# Reading a minibinder's interface with a DUF1934 protein

The target is a DUF1934 domain-containing protein from Eubacterium: MNEESVKVQLTTIHKTEDGEFPISVIADGNYKKIDDMHYISYSYIDDESKALVKSLIKAKTDRVEVIGSGDLAYRMVFDKKGIHISKADAGGLALSIKQVTNDLSVIEDEGGIIISIDYELYQGKALMSSCDMKINILRRIQ

The starting design is an 85-residue minibinder: GRFKRMVRFFRRPLKRYKKKDDVDEDDVDEVLDIIEESEGNFRDLLERLVEKARELRASGKNEKLESVLVYLLFVLIQQLNTANN

This is the structural model for those sequences.
């Protein structure tokens, strides 16, 4: 199985009328492509809980899934102008939130992959935030 | 730093929400107290907010506050699933 070491840079900016909150990660990860689907995984040990945090990103031209596993599991699905229910589990409490994708771009070249997603999060009819997610996958030269 | 920035991000919509007529102000104040008492520990904040969300869901009396809290929990979960740098 051909896997490749990559650097993963992921930033999500949550925007509300009261302000913005950026969440970012830079991690070493693994990449492979099966057919037209990109699989990017990374993991680390959480400093506080010592739990293994695993993340998987599945991406193709018009669809991206972001999956976290472990004791704080979650799954988000994005596709062009799609509506999905994003789900998480925290301490046995099931959580869900409606997610509306406004724009999605997956650009692949020799240096790596750039994923850009513009989306909104809702509870019922109430807009909770407007979000920008950018994922840069950078190939390493060994 | 980042914890204080998240606390500020969490408090502002809750304070705006508290001013609405159809809100139980005691429940909102309890959530605000949880946020202020957490002292820089993201996991402790998550655990306490989950317990409050469970209470709000069981009671069913404050659905709008539960909705805001569920959103904040998603933000926390994303933060906790983010590696350091």

The site is built largely from the target's strands. The binder's helix 4 lies across them, from target H14 to L95 and I97. Helix 1 meets the stretch from target T16 to P22, and helix 3 reaches target D71, L72 and L93. All structures and binding effects here come from computation, and none from measurement.

## Helices 1 and 3

Is a binder with R to T at position 12, L to P at position 46 and N to E at position 84 stronger than the starting design? No, it is predicted to be far weaker. Binder T12 still touches target D18 but loses arginine's hydrogen bond to its backbone. Binder P46 still meets target L72, yet the nearby salt bridge from binder R43 to target D71 disappears. Proline may distort helix 3, though the three mutations share the result.

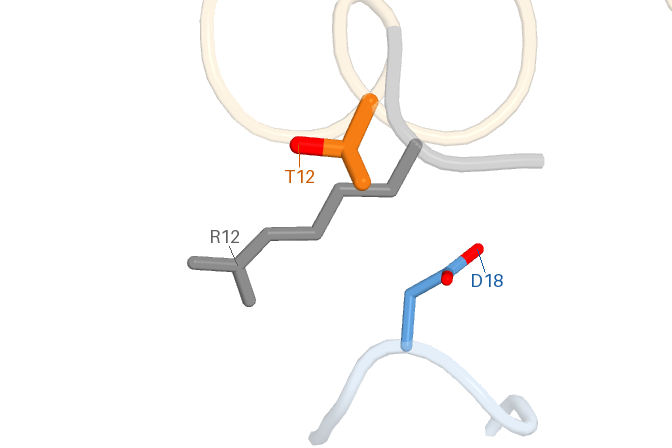
R to T at binder position 12 beside target D18, with the old side chain gray, the new one orange and target residues blue. The close-ups each come from a single predicted structure, whose polar contacts are dashed; only those that persist from model to model count as bonds in the text.

How does the binder fare with R to Y at position 43? It is predicted to bind more weakly. Tyrosine rests against target S49 but cannot replace arginine's salt bridge with target D71. This acidic edge seems to prefer a positive charge.

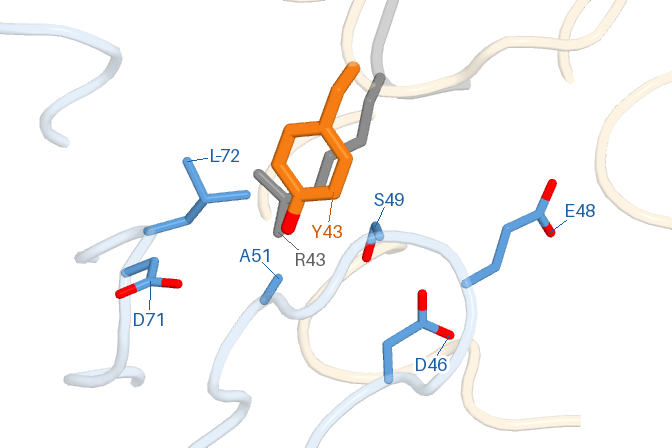
R to Y at binder position 43, with target D46, E48, S49, A51, D71 and L72.

Would R to L at position 57 help or hurt? Neither, really, in the prediction. Leucine keeps the contact with target L93 and gives up a hydrogen bond to the backbone of target A94. Arginine's nonpolar stem may be the useful part here.

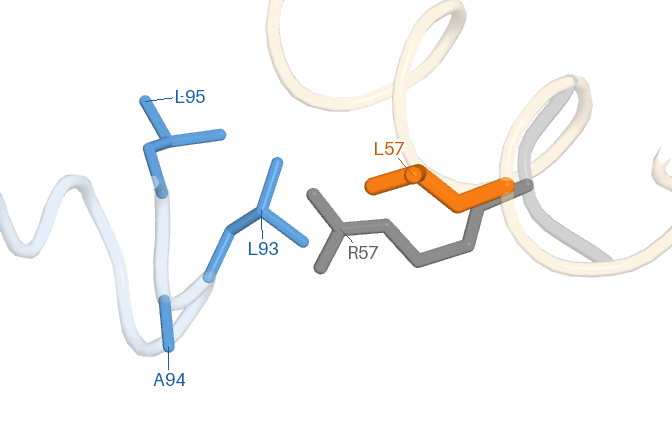
R to L at binder position 57, with target L93, A94 and L95.

What do R to Q at position 16, F to H at position 42 and N to K at position 85 do to the interaction? Nothing notable is predicted. Binder Q16 loses the salt bridges to target E17 and D18, while binder H42 gains hydrogen bonds to target E48, and K85 finds no lasting partner. Loss and gain may cancel, or both may matter little. We still hold the starting design.

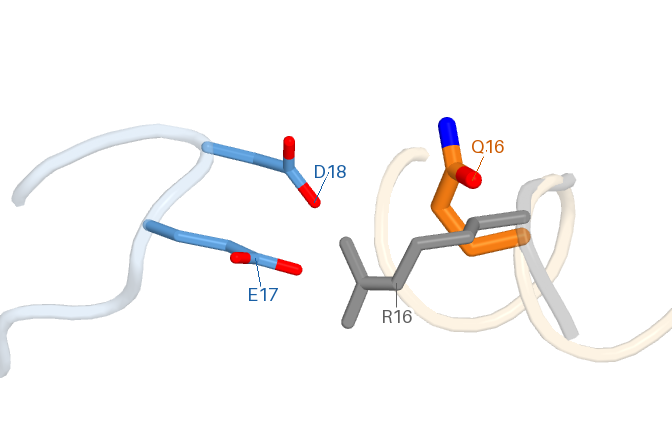
R to Q at binder position 16, with target E17 and D18.

## Helix 4 and the helices beside it

Would F to L at position 9, R to E at position 43 and Y to H at position 71 hurt binding? Yes, they are predicted to hurt badly. Binder F9 spreads over target H14, T16 and G19 through F21, whereas leucine reaches only F21. Binder E43 loses the salt bridge. Binder H71 keeps a hydrogen bond to target S129 but lets go of target H14 and L121. Any of these losses could contribute.

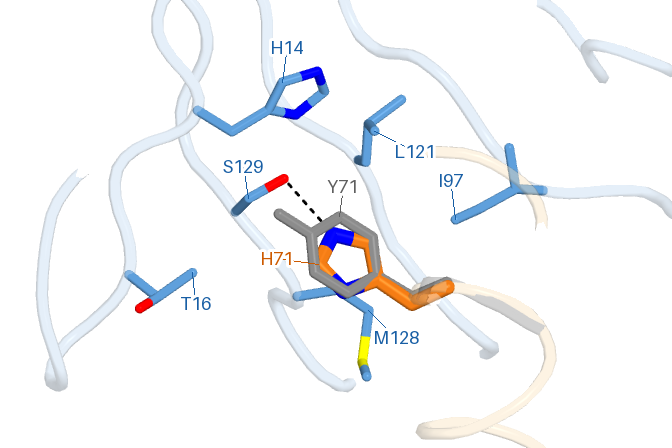
Y to H at binder position 71, with target H14, T16, I97, L121, M128 and S129.

Does S to G at position 67 make a stronger binder? Yes, it is predicted to. Serine leans on target Q123, while glycine hydrogen-bonds to it through the backbone, and binder V68 now meets target M128. Glycine usually costs helix stability, but removing the side chain may let this helix sit closer. This becomes the best design so far, and G67 carries forward.

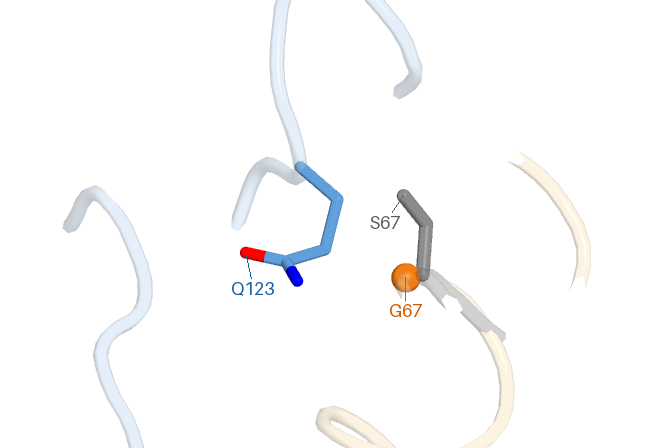
S to G at binder position 67, with target Q123.

How does that design bind with V to T at position 50, N to H at position 81 and A to Q at position 83? More weakly, by prediction. Binder T50 keeps target L93, H81 adds hydrogen bonds around target Y42 and S69, and Q83 rests on target Y44. Meanwhile, binder R2 and R5 leave target P22. New contacts need not mean a better design, and these do not reveal which mutation is costly.

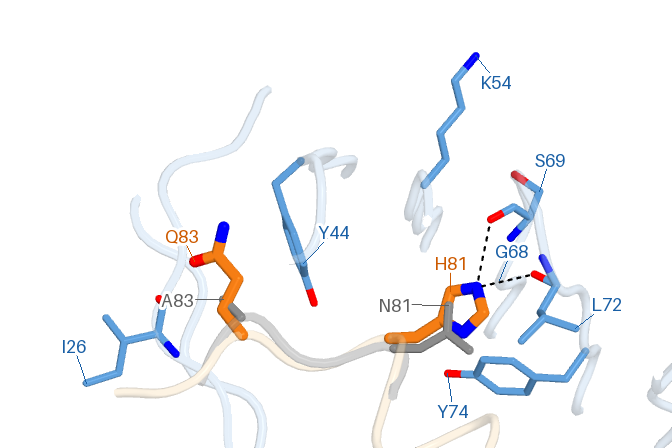
N to H at binder position 81 and A to Q at position 83, with target I26, Y44, K54, G68, S69, L72 and Y74.

Would R to K at position 2, F to I at position 9 and N to E at position 84 help or hurt? They are expected to hurt a great deal. Binder K2 loses arginine's hold on target F21 and P22, and position 84 makes little contact either way. Binder I9, like leucine earlier, reaches only target F21. A flat ring probably covers this patch better, though neither replacement is tested alone.

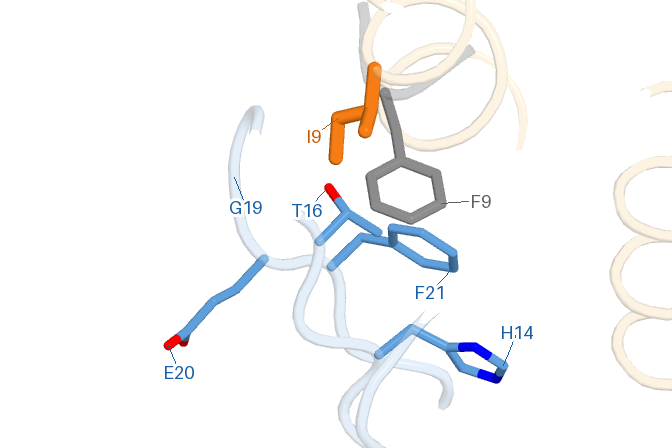
F to I at binder position 9, with target H14, T16, G19, E20 and F21.

## Helix 4 and the tail

What do F to I at position 74, Q to Y at position 78 and A to L at position 83 do to the interaction? They loosen it greatly in the model. Binder I74 keeps target L95 through I97 but no longer reaches S86 through A88. Binder Y78 trades a hydrogen bond to target H14 for contact with target Y74, M76 and M133, and binder L83 loses its backbone bond to target Y44. The shrunken footprint at binder position 74 is one plausible cause.

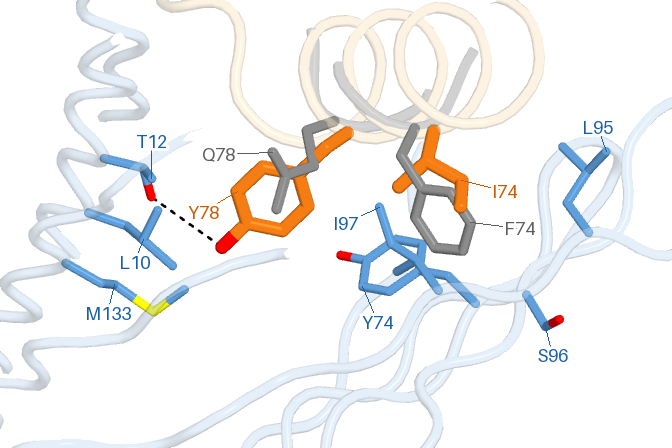
F to I at binder position 74 and Q to Y at position 78, with target L10, T12, Y74, L95, S96, I97 and M133.

Would Y to Q at position 71, L to M at position 80 and N to D at position 81 hurt how the binder sticks? Yes, severely, according to the prediction, and the binder shifts on the target. Binder Q71 retains target M128 and S129 but loses H14, I97 and L121. Binder M80 moves from target L72 to D46, and binder D81 loses target Y74. As with histidine, keeping the bond to S129 appears insufficient without tyrosine's broad packing.

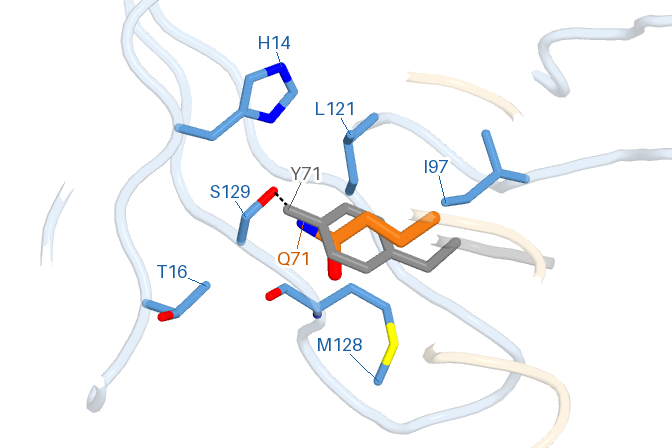
Y to Q at binder position 71, with target H14, T16, I97, L121, M128 and S129.

Is the variant with R to P at position 2, V to L at position 70 and L to D at position 80 stronger? No, it is computed to be far weaker. Binder P2 only grazes target F21, and L70 loses valine's firm contact with target L95. Binder D80 still touches target L72 but puts a negative charge near target D46. Repulsion is a reasonable suspect among several.

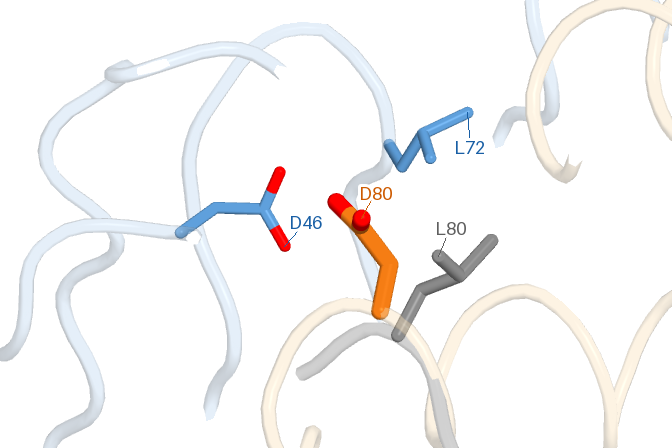
L to D at binder position 80, with target D46 and L72.

How does the binder fare with V to L at position 68, Q to E at position 78 and T to A at position 82? It is predicted to bind more tightly than the best design so far. Binder E78 keeps the hydrogen bond to target H14, adds one to target T12 and lies against target I23. Binder L68 loosens its contact with target M128, as A82 does with target S24, V25 and Y44. Glutamate offers the visible gain, but the credit belongs to the set. All three carry forward in the new best design so far.

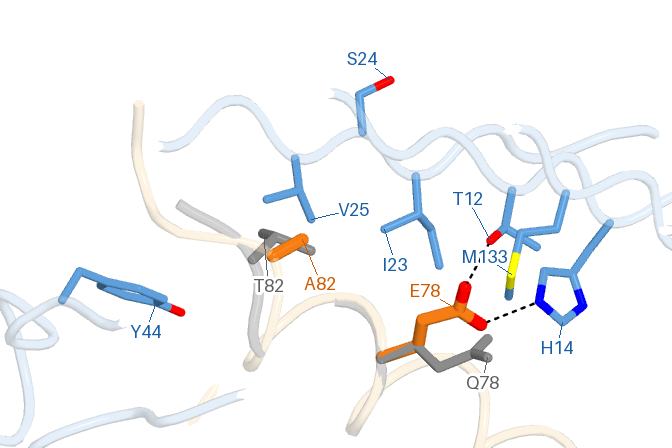
Q to E at binder position 78 and T to A at position 82, with target T12, H14, I23, S24, V25, Y44 and M133.

Would N to H at position 81, by itself, help or hurt? Neither, the model says. Histidine keeps target V53 and Y74, adds G68 and hydrogen-bonds to the backbone of L72. The earlier loss involving this mutation may therefore come from its companions, although the background now differs.

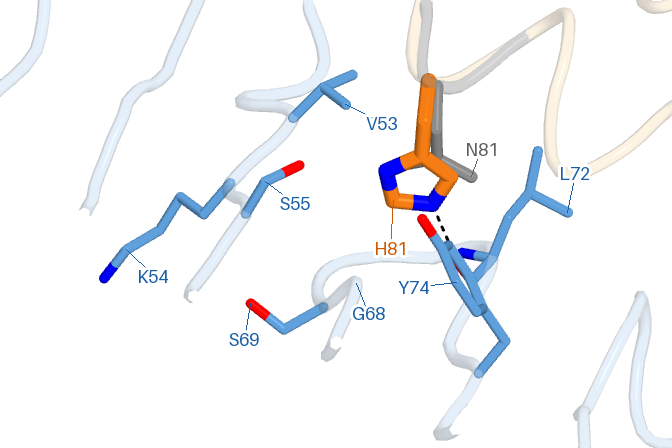
N to H at binder position 81, with target V53, K54, S55, G68, S69, L72 and Y74.

What does V to T at position 70 do to the interaction? It is predicted to hold steady. Threonine has nearly valine's shape, keeps target L95 and also touches target Q123, so a hydroxyl seems acceptable here.

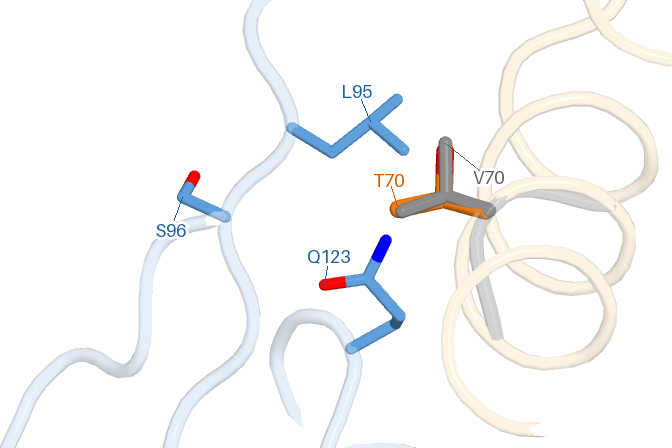
V to T at binder position 70, with target L95, S96 and Q123.

Would G to N at position 40, V to L at position 70 and L to A at position 80 hurt? No, no real effect is expected. Binder N40 has no steady partner, L70 only brushes target L95, and A80 largely releases target L72, while binder R2 gains salt bridges to target D46 and E48. Since leucine at 70 is tolerated here, the earlier large loss points more toward proline at 2 or aspartate at 80.

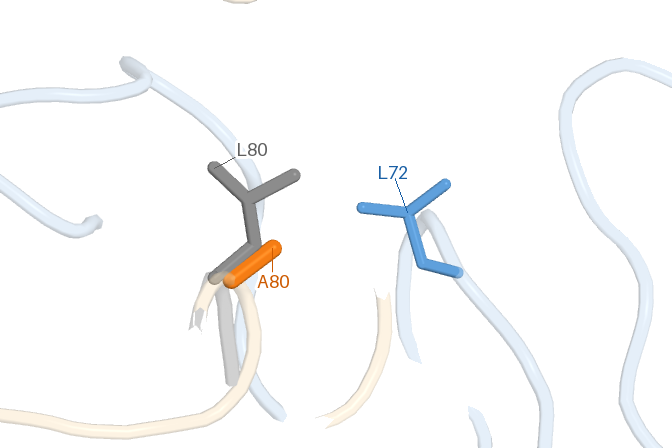
L to A at binder position 80, with target L72.

Does E to K at position 78 give a stronger binder? No, the two are predicted to be equivalent. Lysine gives up the hydrogen bonds to target T12 and H14 and settles against target Y74. If reversing the charge costs nothing apparent, glutamate's bonds are doubtful as the sole explanation for the earlier gain. Binder E78 stays.

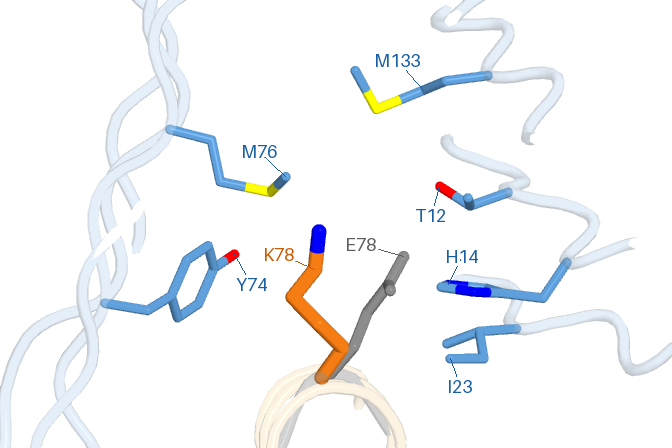
E to K at binder position 78, with target T12, H14, I23, Y74, M76 and M133.

## Nonpolar contacts of helices 1 and 4

How does the binder fare with M to L at position 6? It is predicted to bind just as the best design so far does. Both side chains lie against target F21, which seems content with either nonpolar partner.

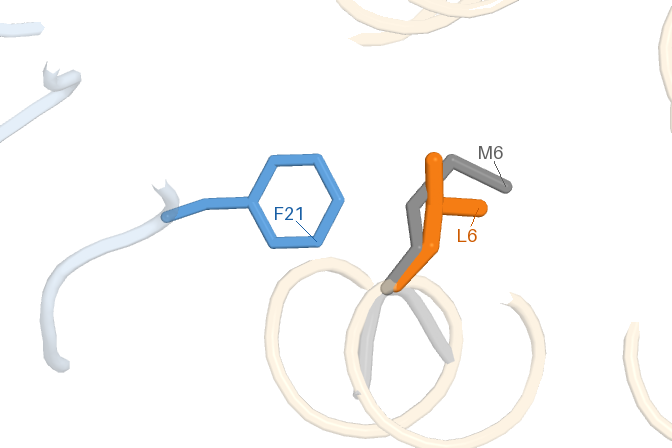
M to L at binder position 6, with target F21.

Would Y to H at position 17, F to Y at position 74 and A to W at position 82 help or hurt? They are predicted to hurt. Binder H17 loses a faint contact with target M128. The new tyrosine hydrogen-bonds to the backbone of target S86, A88 and L95, and binder W82 reaches target L10, T12, V66 and M133, while binder E78 loses target T12. Crowding or the cost of burying a hydroxyl could contribute, but the contacts do not settle it.

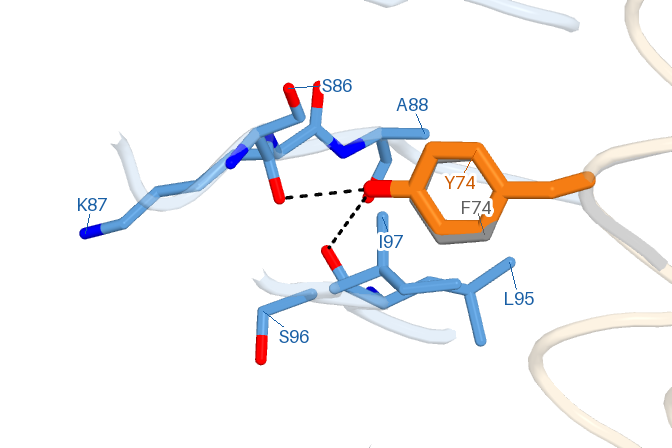
F to Y at binder position 74, with target S86, K87, A88, L95, S96 and I97.

## What this target wants

The best design overall carries G67, L68, E78 and A82. It is predicted to bind better than the start, with a confidently modelled interface: GRFKRMVRFFRRPLKRYKKKDDVDEDDVDEVLDIIEESEGNFRDLLERLVEKARELRASGKNEKLEGLLVYLLFVLIEQLNAANN

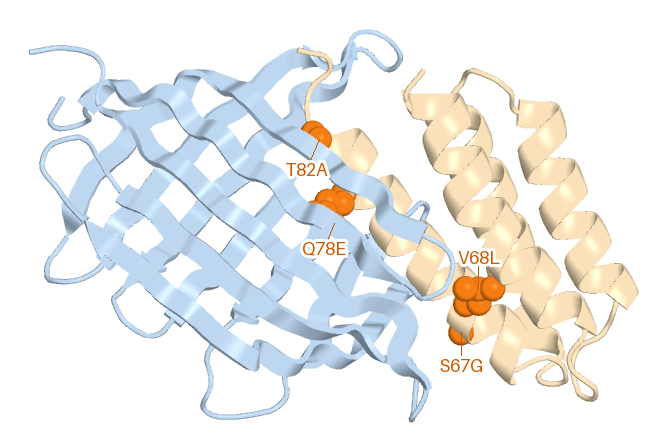
The final complex, with the target pale blue, the binder pale orange and side chains that differ from the start as orange spheres.

The predictions favor three aromatic anchors on the binder: F9 against target T16 through F21, Y71 between target H14 and S129, and F74 across target S86 through A88 and L95 through I97. Every variant replacing one fares worse, although each also carries other mutations. Single mutations support arginine at binder position 43, facing target D46 and D71, and glycine at 67, beside target Q123. Binder L68, E78 and A82 are favored as a group.

There is latitude at binder positions 6 and 57, which accept leucine, at 70, which accepts threonine, at 78, which accepts lysine, and at 81, which accepts histidine. The predictions argue against smaller side chains at the anchors and, less certainly, against proline within helix 3, an acid at binder position 80 near target D46, and adding bulk merely to make more contacts.